# An antibody Fv against a UPF0033 domain

A cysteine sits just ahead of a proline, where a loop runs into a helix, at the site this antibody Fv addresses. The target is a UPF0033 domain-containing protein from Synechococcales.

Target sequence: MSASWADGNPDAQLDLRGIACPLNFIRTKLALERLVPGQILQVDLDRGEPQQQVTQGLESAGHGVTCCDHPEQQGAVRLQVRCHGG

Starting design: VH: EVKLVESGGGLVKPGGSLKLSCAASGFTINSYYMSWVRQTPEKRLEWVATIVVYSGTVYSLDSVKGRFTFFRDNARNTLYLQMSSLRSEDTAMYFCSRDGLATLLGYWGQGTLVTVSS VL: DVLMTQTPLSLPVGLGDQASISCRSSQSFDYDDGDDVLEWYLQKPGQSPKLLIYKAYKRDSGVPDRFSGSGSGTDFTLKISRVEAEDLGVYYCFQIGDYSGTFGGGTKLEIK

The predicted pose of the binder on its target:
Amino acid sequence: MSASWADGNPDAQLDLRGIACPLNFIRTKLALERLVPGQILQVDLDRGEPQQQVTQGLESAGHGVTCCDHPEQQGAVRLQVRCHGG
Amino acid sequence: EVKLVESGGGLVKPGGSLKLSCAASGFTINSYYMSWVRQTPEKRLEWVATIVVYSGTVYSLDSVKGRFTFFRDNARNTLYLQMSSLRSEDTAMYFCSRDGLATLLGYWGQGTLVTVSS
Amino acid sequence: DVLMTQTPLSLPVGLGDQASISCRSSQSFDYDDGDDVLEWYLQKPGQSPKLLIYKAYKRDSGVPDRFSGSGSGTDFTLKISRVEAEDLGVYYCFQIGDYSGTFGGGTKLEIK
């Protein structure tokens, strides 16, 4: 049973489709700065390099990341990011 | 504690080569976006490059593409900048930096001086 | 590419005076989700640059409240309400764009 973007309401949402690295990663970090540990940020990203680089940076920082296909756009993904607070 | 120490700067003639090091402690360099920033004698700051986690994909200033190579040695926890075909405008203090909680340039080393002169 | 214009280049000031530094970007990063990705750095004599302000207005940990950032879109301002000797140095704005980052030209804050 795979997780999906419909598993719950995120605490914040961020649409980064069309935004390249490193700006997309920094905007994700700014959004997470507003959250406390355990809260969920939903992030929409272009599939491929943006998805991989942002996911890897977030996981390296200790955040939980689940990735699904975007519900409305084939070339995009939706991340659910569980804030780790450090 | 996060610490970055640059080394390898020196005096070199135009057309020459130099390899800079940025030794990191208190964190694993492969887990963070790492950057190089340089400061000219006129005190102007220039972002030079950012190296992303794991893949090592590099985004760099156009004027250094083809002349500067950036890479990590994870075993030594050290970021390298190999410079070649050096020009006088490359004269600068070179800083390495690690991303911070909400920023790209969150932690800075003390810098290493590169002087390109005849 | 983004061009950052910073004024003034030199700002002589008396201790206790207010100081104001301007940064203008050639390109707006005014996203619908919204934080301006604009930072201010201070480089004190003999030191590396250090973060003061991020997302245009937010002070980094340990930065005194006499520093405030404001602005949006393309026009940003850093204010120091009462300058102290430890505030002297060169101030830089910095903006991250796609594939690159750009610093302003710097403002030297110095004693009159």
């Amino acid at each position: 049973m795979s997780a999906s973007w419909a598993d719950g309401n995120p605490d914040a949402q961020l649409d980064l489709r069309g935004i390249a690295c490193p700006l997309n990663f920094i905007r994700t970090k700014l959004a997470l700065e507003r959250l406390v540990p355990g809260q969920i940020l939903q992030v929409d990203l272009d599939r491929g390099e943006p998805q991989q680089q942002v996911t890897q940076g977030l996981e390296s920082a200790g955040h939980g990341v689940t990735c699904c296909d975007h519900p409305e756009q084939q070339g995009a993904v939706r991340l659910q990011v569980r804030c780790h607070g450090g | 504690e996060v610490k970055l120490v640059e080394s390898g700067g020196g005096l070199v003639k135009p057309g020459g080569s130099l390899k800079l090091s940025c030794a990191a402690s208190g964190f694993t360099i492969n887990s963070y976006y790492m950057s190089w920033v340089r400061q000219t004698p006129e005190k102007r700051l220039e972002w030079v490059a950012t190296i992303v986690v794991y893949s090592g994909t590099v985004y760099s200033l156009d004027s250094v593409k083809g002349r500067f190579t950036f890479f990590r040695d994870n075993a030594r926890n050290t970021l390298y900048l190999q410079m070649s075909s050096l020009r006088s405008e490359d004269t600068a203090m070179y800083f390495c930096s690690r991303d911070g909680l909400a920023t790209l340039l969150g932690y800075w080393g003390q810098g290493t001086l590169v002087t390109v002169s005849s | 590419d983004v061009l950052m214009t910073q004024t003034p280049l030199s700002l002589p000031v008396g201790l206790g005076d207010q100081a104001s530094i301007s940064c203008r970007s050639s390109q707006s990063f005014d996203y619908d989700d919204g934080d301006d990705v604009l930072e201010w750095y201070l480089q004190k004599p003999g030191q590396s640059p250090k973060l003061l302000i991020y997302k245009a207005y937010k002070r980094d940990s340990g930065v005194p409240d006499r520093f405030s950032g404001s602005g949006s879109g393309t026009d940003f301002t850093l204010k120091i309400s009462r300058v102290e000797a430890e505030d002297l140095g060169v101030y830089y704005c910095f903006q991250i764009g796609d594939y690159s980052g750009t610093f302003g030209g710097g403002t030297k804050l110095e004693i009159k």

All structures and binding effects here are computed, not measured, and may be mistaken. Numbering is sequential along each chain. Antibody residues are marked VH or VL, and unmarked residues are the target's. Each variant is built on and compared with the working design, the best so far.

## The cysteine loop and CDR-H2

VH Ser55 grazes Gln53 and Gln56, while VL Asp98 rests on Ala20 and hydrogen-bonds to its backbone. Should I worry that VH Ser55Lys + VL Asp98Glu might wreck binding?

Result: No, binding is predicted to improve, and both substitutions are kept. VH Lys55 only brushes Glu49, but the longer VL Glu98 reaches Ile19 as well as Ala20. VH Tyr54 also gains contacts. Broader packing may help, though neither substitution is tested alone.

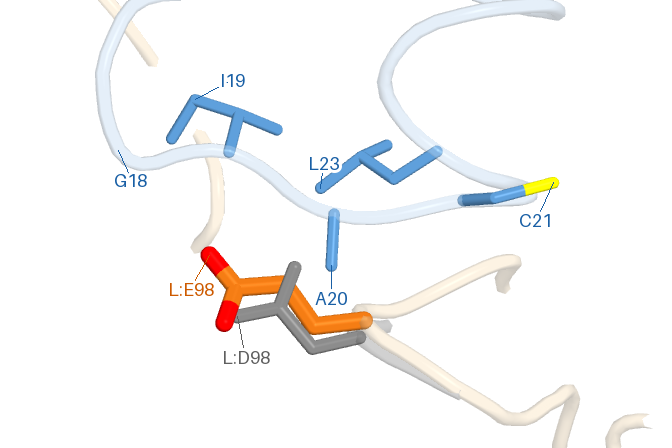
VL Asp98Glu beside Ile19, Ala20 and Leu23, with the old side chain gray, the new one orange and target residues blue. Each close-up shows one of several predicted models, with close polar atoms joined by dashes; only those that persist from model to model count as bonds in the text.

VL Tyr99 lies against Ala20 and shares a backbone hydrogen bond with Cys21. Would VL Tyr99Gly change how the antibody binds?

Result: Yes, it should bind more strongly, so the glycine stays. The backbone bond survives without the ring. Glycine may fit this loop more easily, but the contacts alone do not explain the gain.

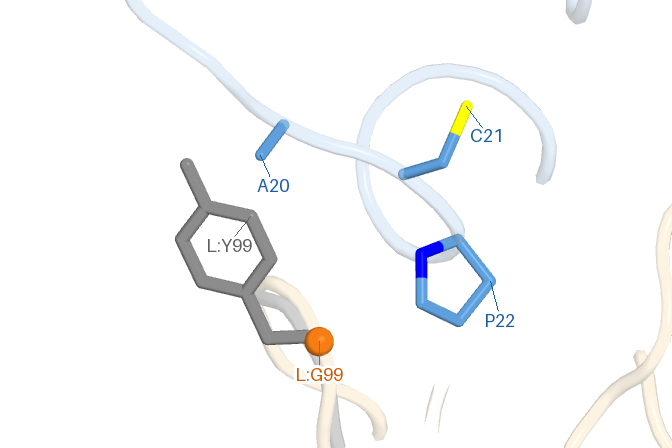
VL Tyr99Gly near Ala20, Cys21 and Pro22.

VH Thr57 makes only glancing contact with Glu49 and Gln53. Could VH Thr57Lys weaken the interaction?

Result: Yes, it likely does, and the threonine remains. The lysine forms a salt bridge with Glu49, but a backbone hydrogen bond between VL Gly97 and Leu23 disappears. The new charge pair may not repay that disturbance.

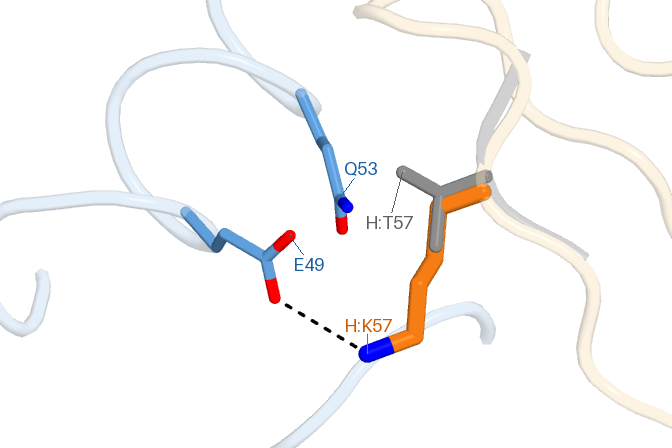
VH Thr57Lys near Glu49 and Gln53.

## Phe25, Lys29 and the CDR3 loops

VH Tyr33 packs against Phe25 and hydrogen-bonds to the Gln53 backbone. VH Asp99 pairs with Lys29, which VH Leu101 skims. What happens to binding with VH Tyr33Phe + Asp99Glu + Leu101Arg?

Result: It likely goes up, and all three enter the working design. VH Phe33 gives up the hydrogen bond but contacts both Cys21 and Phe25. VH Glu99 keeps the salt bridge and reaches Phe25, while the VH Arg101 backbone bonds to Lys29. Fuller coverage of this helix is a plausible shared cause.

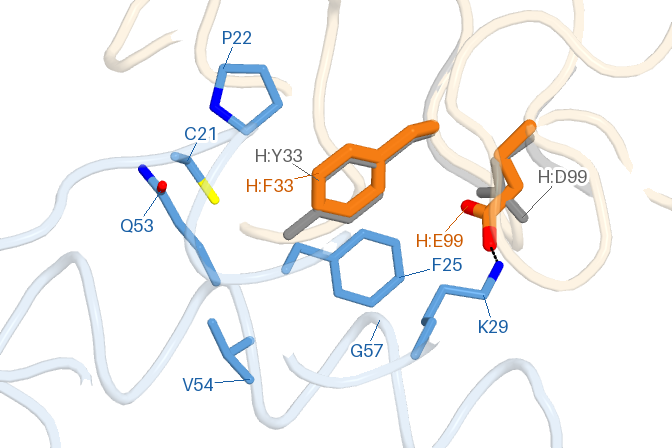
VH Tyr33Phe + Asp99Glu around Cys21, Phe25, Lys29 and Gln53.

VH Phe33 covers Cys21 and Phe25. VL Glu98 now touches Ile19, Ala20 and Leu23 and hydrogen-bonds to the Ala20 backbone. Is there reason to fear the reversal VH Phe33Tyr + VL Glu98Asp?

Result: Yes, binding is predicted to worsen, so it is dropped. The tyrosine regains its bond to Gln53 but trades Cys21 for Pro22. The shorter aspartate keeps only its packing on Ala20. Lost reach may matter, though either substitution could be responsible.

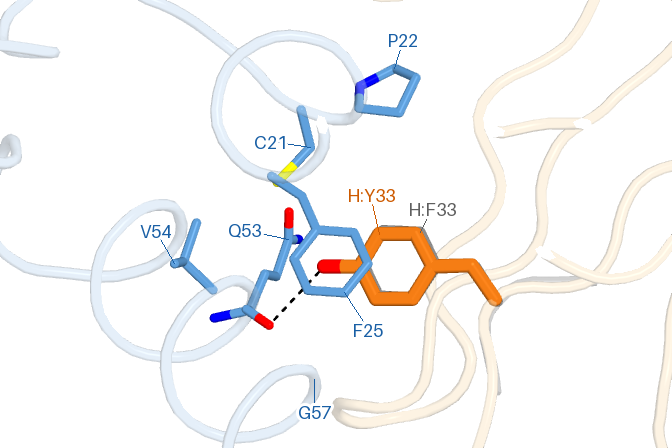
VH Phe33Tyr near Cys21, Pro22, Phe25 and Gln53.

VL Ser100 sits at the fringe of Pro22. Would VL Ser100Trp make any difference to binding?

Result: Yes, the model expects a weaker hold, and serine is retained. The tryptophan finds no lasting target contact, while VL Ile96 loses Pro22 and VL Tyr31 loses Leu23. Its bulk probably unsettles its neighbours.

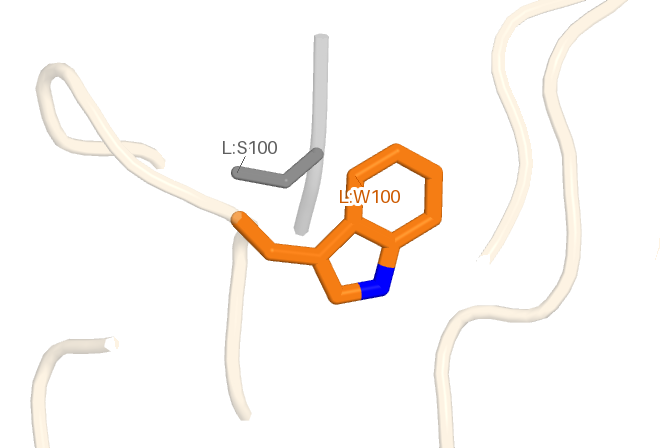
VL Ser100Trp, with no target residue close enough to draw.

VH Tyr59 packs on Cys21 and Gln53 and hydrogen-bonds to the latter. VH Ala102 touches Leu30, and VL Glu98 holds the Ala20 loop. Could VH Tyr59Asn + VH Ala102Leu + VL Glu98Tyr loosen the complex?

Result: Yes, predicted binding falls sharply, and the variant is discarded. VH Asn59 bonds to the Cys21 backbone and VH Leu102 spans Lys29, Leu30 and Glu33, but VL Tyr98 has no stable contact. The antibody shifts position and VL Tyr54 loses Glu33, suggesting that the new shapes fit poorly together.

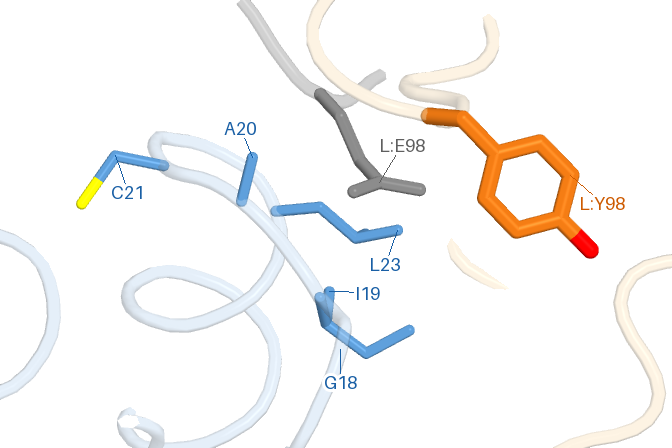
VL Glu98Tyr beside Ile19, Ala20 and Leu23.

## The helix from Leu23 to Arg34

VL Tyr31 lies on Leu23 and Arg27. VL Asp35 touches Leu30 and pairs with Arg34, and VL Glu98 bonds to Ala20. How does binding respond to VL Tyr31Phe + Asp35Ser + Glu98Lys?

Result: It likely goes down, so none is adopted. The phenylalanine keeps only Arg27, the serine cannot sustain the salt bridge, and the lysine makes no steady contact. Any of these losses could contribute.

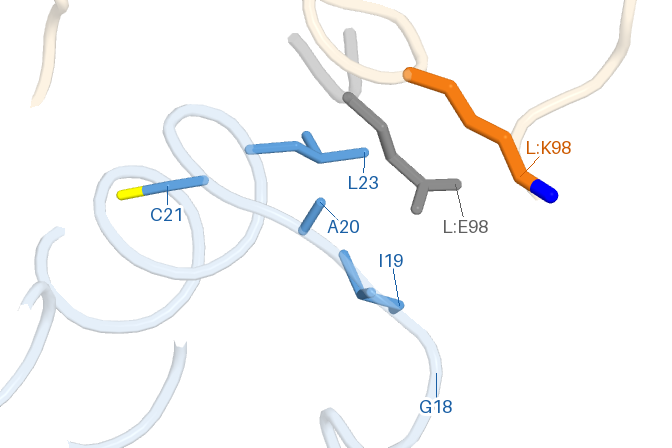
VL Glu98Lys beside Ile19, Ala20 and Leu23.

VH Arg101 hydrogen-bonds to Lys29 through its backbone. Should I be concerned about VH Arg101Asn?

Result: No, it seems to leave predicted binding alone, and the working design keeps arginine. Asparagine makes the same backbone bond, so the long, charged side chain appears unnecessary.

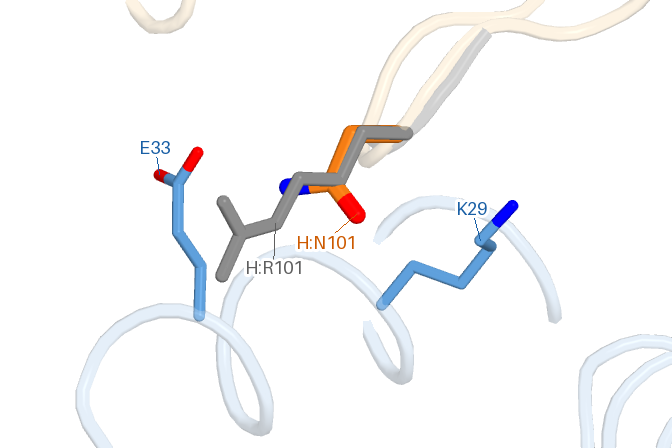
VH Arg101Asn near Lys29 and Glu33.

VH Glu99 engages Phe25 and Lys29, VL Tyr31 covers Leu23 and Arg27, and VL Gly99 bonds to Cys21. Would the antibody bind differently with VH Glu99Thr + VL Tyr31Asp + VL Gly99Ser?

Result: Yes, much more weakly in the prediction, and the variant is set aside. VL Ser99 adds a hydrogen bond to the Cys21 backbone, but VH Thr99 barely reaches Lys29 and VL Asp31 only grazes Leu14 and Arg27. The lost salt bridge and packing probably outweigh the extra bond.

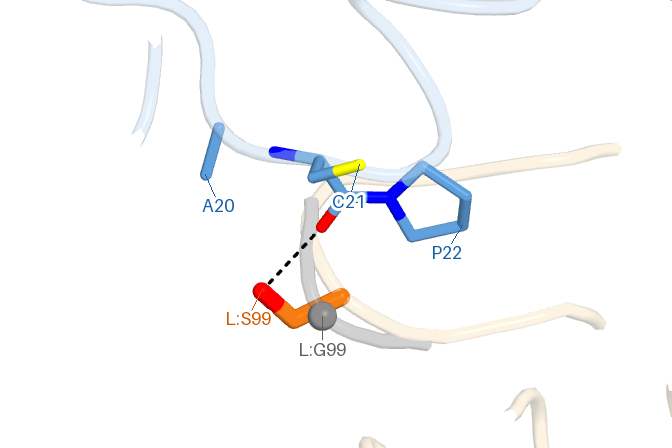
VL Gly99Ser near Ala20, Cys21 and Pro22.

VH Glu99 still supplies the salt bridge to Lys29, and VL Gly99 the backbone bond to Cys21. Might VH Glu99Pro + VL Gly99Ile weaken the interaction?

Result: Yes, a large loss is expected, and neither is kept. The proline has no consistent target contact, and the isoleucine merely brushes Ala20. Losing both polar links is a likely cause, and proline may also strain CDR-H3.

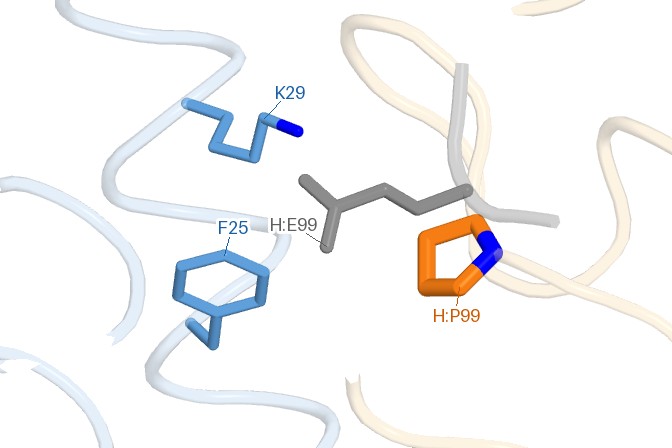
VH Glu99Pro near Phe25 and Lys29.

## The glutamine-rich helix and the Leu23 patch

VH Tyr54 spreads over Glu49, Gln52, Gln53 and Gln56. What does VH Tyr54Val do to binding?

Result: It likely stays put, and tyrosine remains. Valine still meets all three glutamines and adds a backbone bond to Gln53, although VH Tyr59 lets go of that residue. An aromatic ring seems optional here.

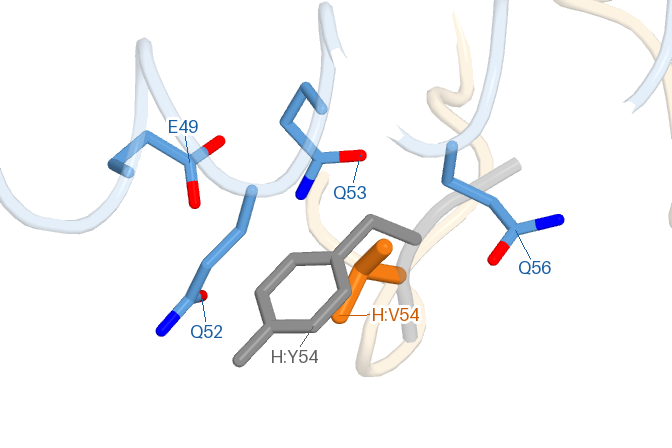
VH Tyr54Val against Glu49, Gln52, Gln53 and Gln56.

VH Tyr54 covers that same stretch, VH Thr103 skims Ile26, and VL Glu98 grips the Ala20 loop. Is VH Tyr54Phe + VH Thr103Arg + VL Glu98Asp cause for worry?

Result: Yes, binding is predicted to worsen greatly, so the working design stands. The phenylalanine keeps the glutamines, but the arginine gains nothing and the aspartate barely reaches its partners. The salt bridge from VL Lys55 to Glu33 also breaks. A looser VL grip may contribute, though no substitution is isolated.

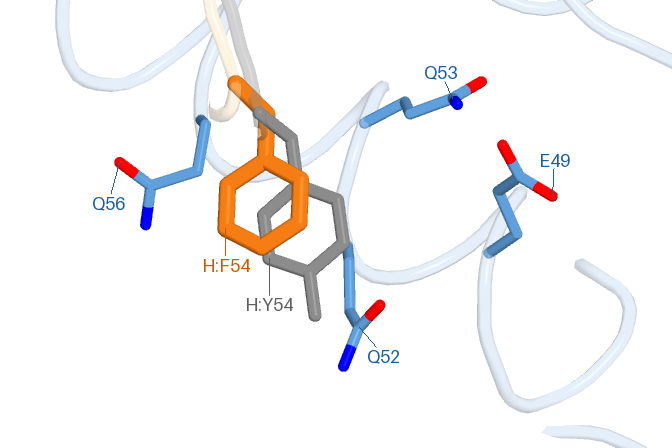
VH Tyr54Phe against Glu49, Gln52, Gln53 and Gln56.

VL Glu98 packs on Ile19, Ala20 and Leu23 and bonds to the Ala20 backbone. Would VL Glu98Gln alter binding?

Result: No, predicted binding is essentially unchanged, and glutamate stays. Glutamine preserves the hydrogen bond and the packing on Ile19 and Leu23. Length and hydrogen bonding therefore seem to matter more than charge.

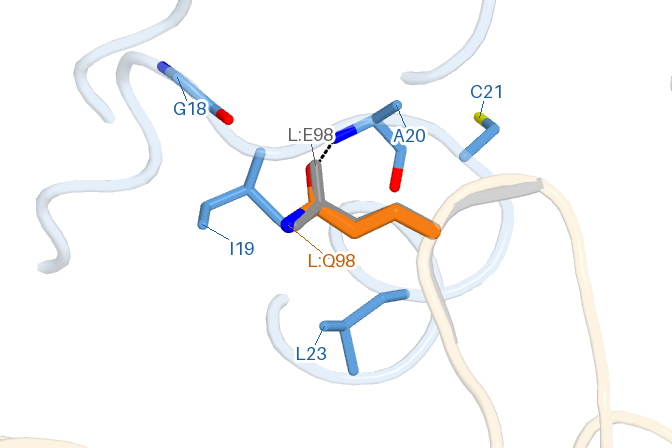
VL Glu98Gln beside Ile19, Ala20 and Leu23.

VH Val53 lightly touches Gln56 and Ser60, while VL Val37 sits on Leu23 and Leu30. Could VH Val53Thr + VL Val37Leu weaken binding?

Result: Yes, it likely does, and both valines remain. The threonine packs on Gln56 and the leucine adds Arg27, yet VL Gly97 loses its backbone bond to Leu23. The larger leucine may nudge the helix, but the two effects cannot be separated.

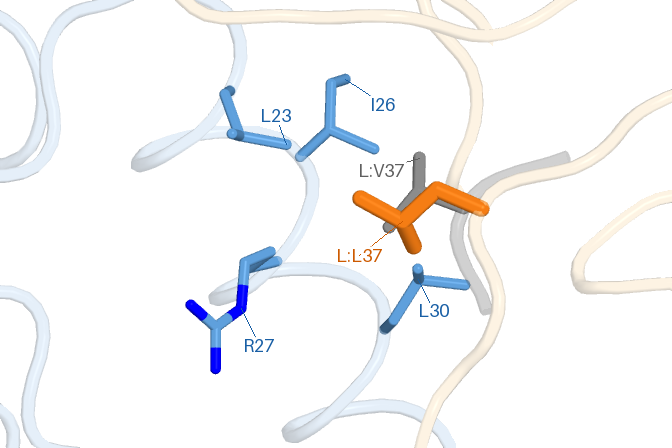
VL Val37Leu among Leu23, Ile26, Arg27 and Leu30.

## What this target wants from a binder

The best design carries VH Tyr33Phe + Ser55Lys + Asp99Glu + Leu101Arg and VL Asp98Glu + Tyr99Gly. It is predicted to bind far better than the start, with a confidently modelled interface.

Final design: VH: EVKLVESGGGLVKPGGSLKLSCAASGFTINSYFMSWVRQTPEKRLEWVATIVVYKGTVYSLDSVKGRFTFFRDNARNTLYLQMSSLRSEDTAMYFCSREGRATLLGYWGQGTLVTVSS VL: DVLMTQTPLSLPVGLGDQASISCRSSQSFDYDDGDDVLEWYLQKPGQSPKLLIYKAYKRDSGVPDRFSGSGSGTDFTLKISRVEAEDLGVYYCFQIGEGSGTFGGGTKLEIK

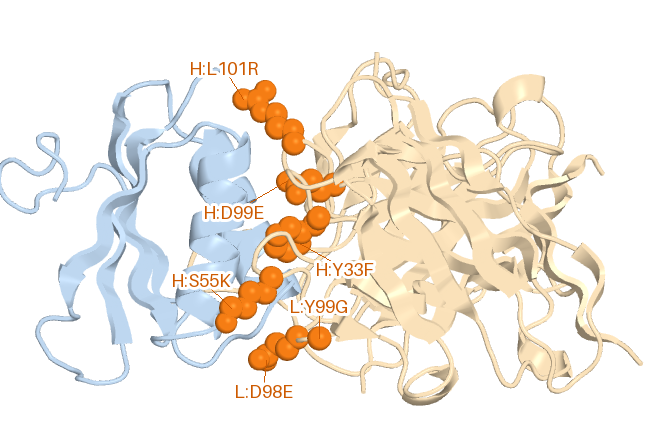
The final complex, with the target pale blue, the antibody pale orange and side chains that differ from the start as orange spheres.

At the cysteine loop, the predictions favor glutamate or glutamine at VL 98 and glycine at VL 99, with the CDR-L3 backbone bonded to Cys21 and Leu23.

Along the adjoining helix, the favored design places VH Phe33 on Cys21 and Phe25, and VH Leu104 with VL Tyr31, Val37 and Ile96 over the nonpolar face formed by Pro22, Leu23, Ile26 and Leu30. Opposite charges border this patch: VH Glu99 meets Lys29, VL Asp35 meets Arg34 and VL Lys55 meets Glu33. On the glutamine-rich helix, VH Tyr59 bonds to Gln53. VH 54 tolerates valine, and VH 101 in CDR-H3 tolerates asparagine.

The predictions argue against tryptophan at VL 100 and lysine at VH 57. Less directly, since the evidence comes from combined substitutions, they disfavor removing the acid at VH 99 or putting aspartate, tyrosine or lysine at VL 98. Above all, they favor keeping the existing packing and backbone bonds over adding a contact that disturbs them.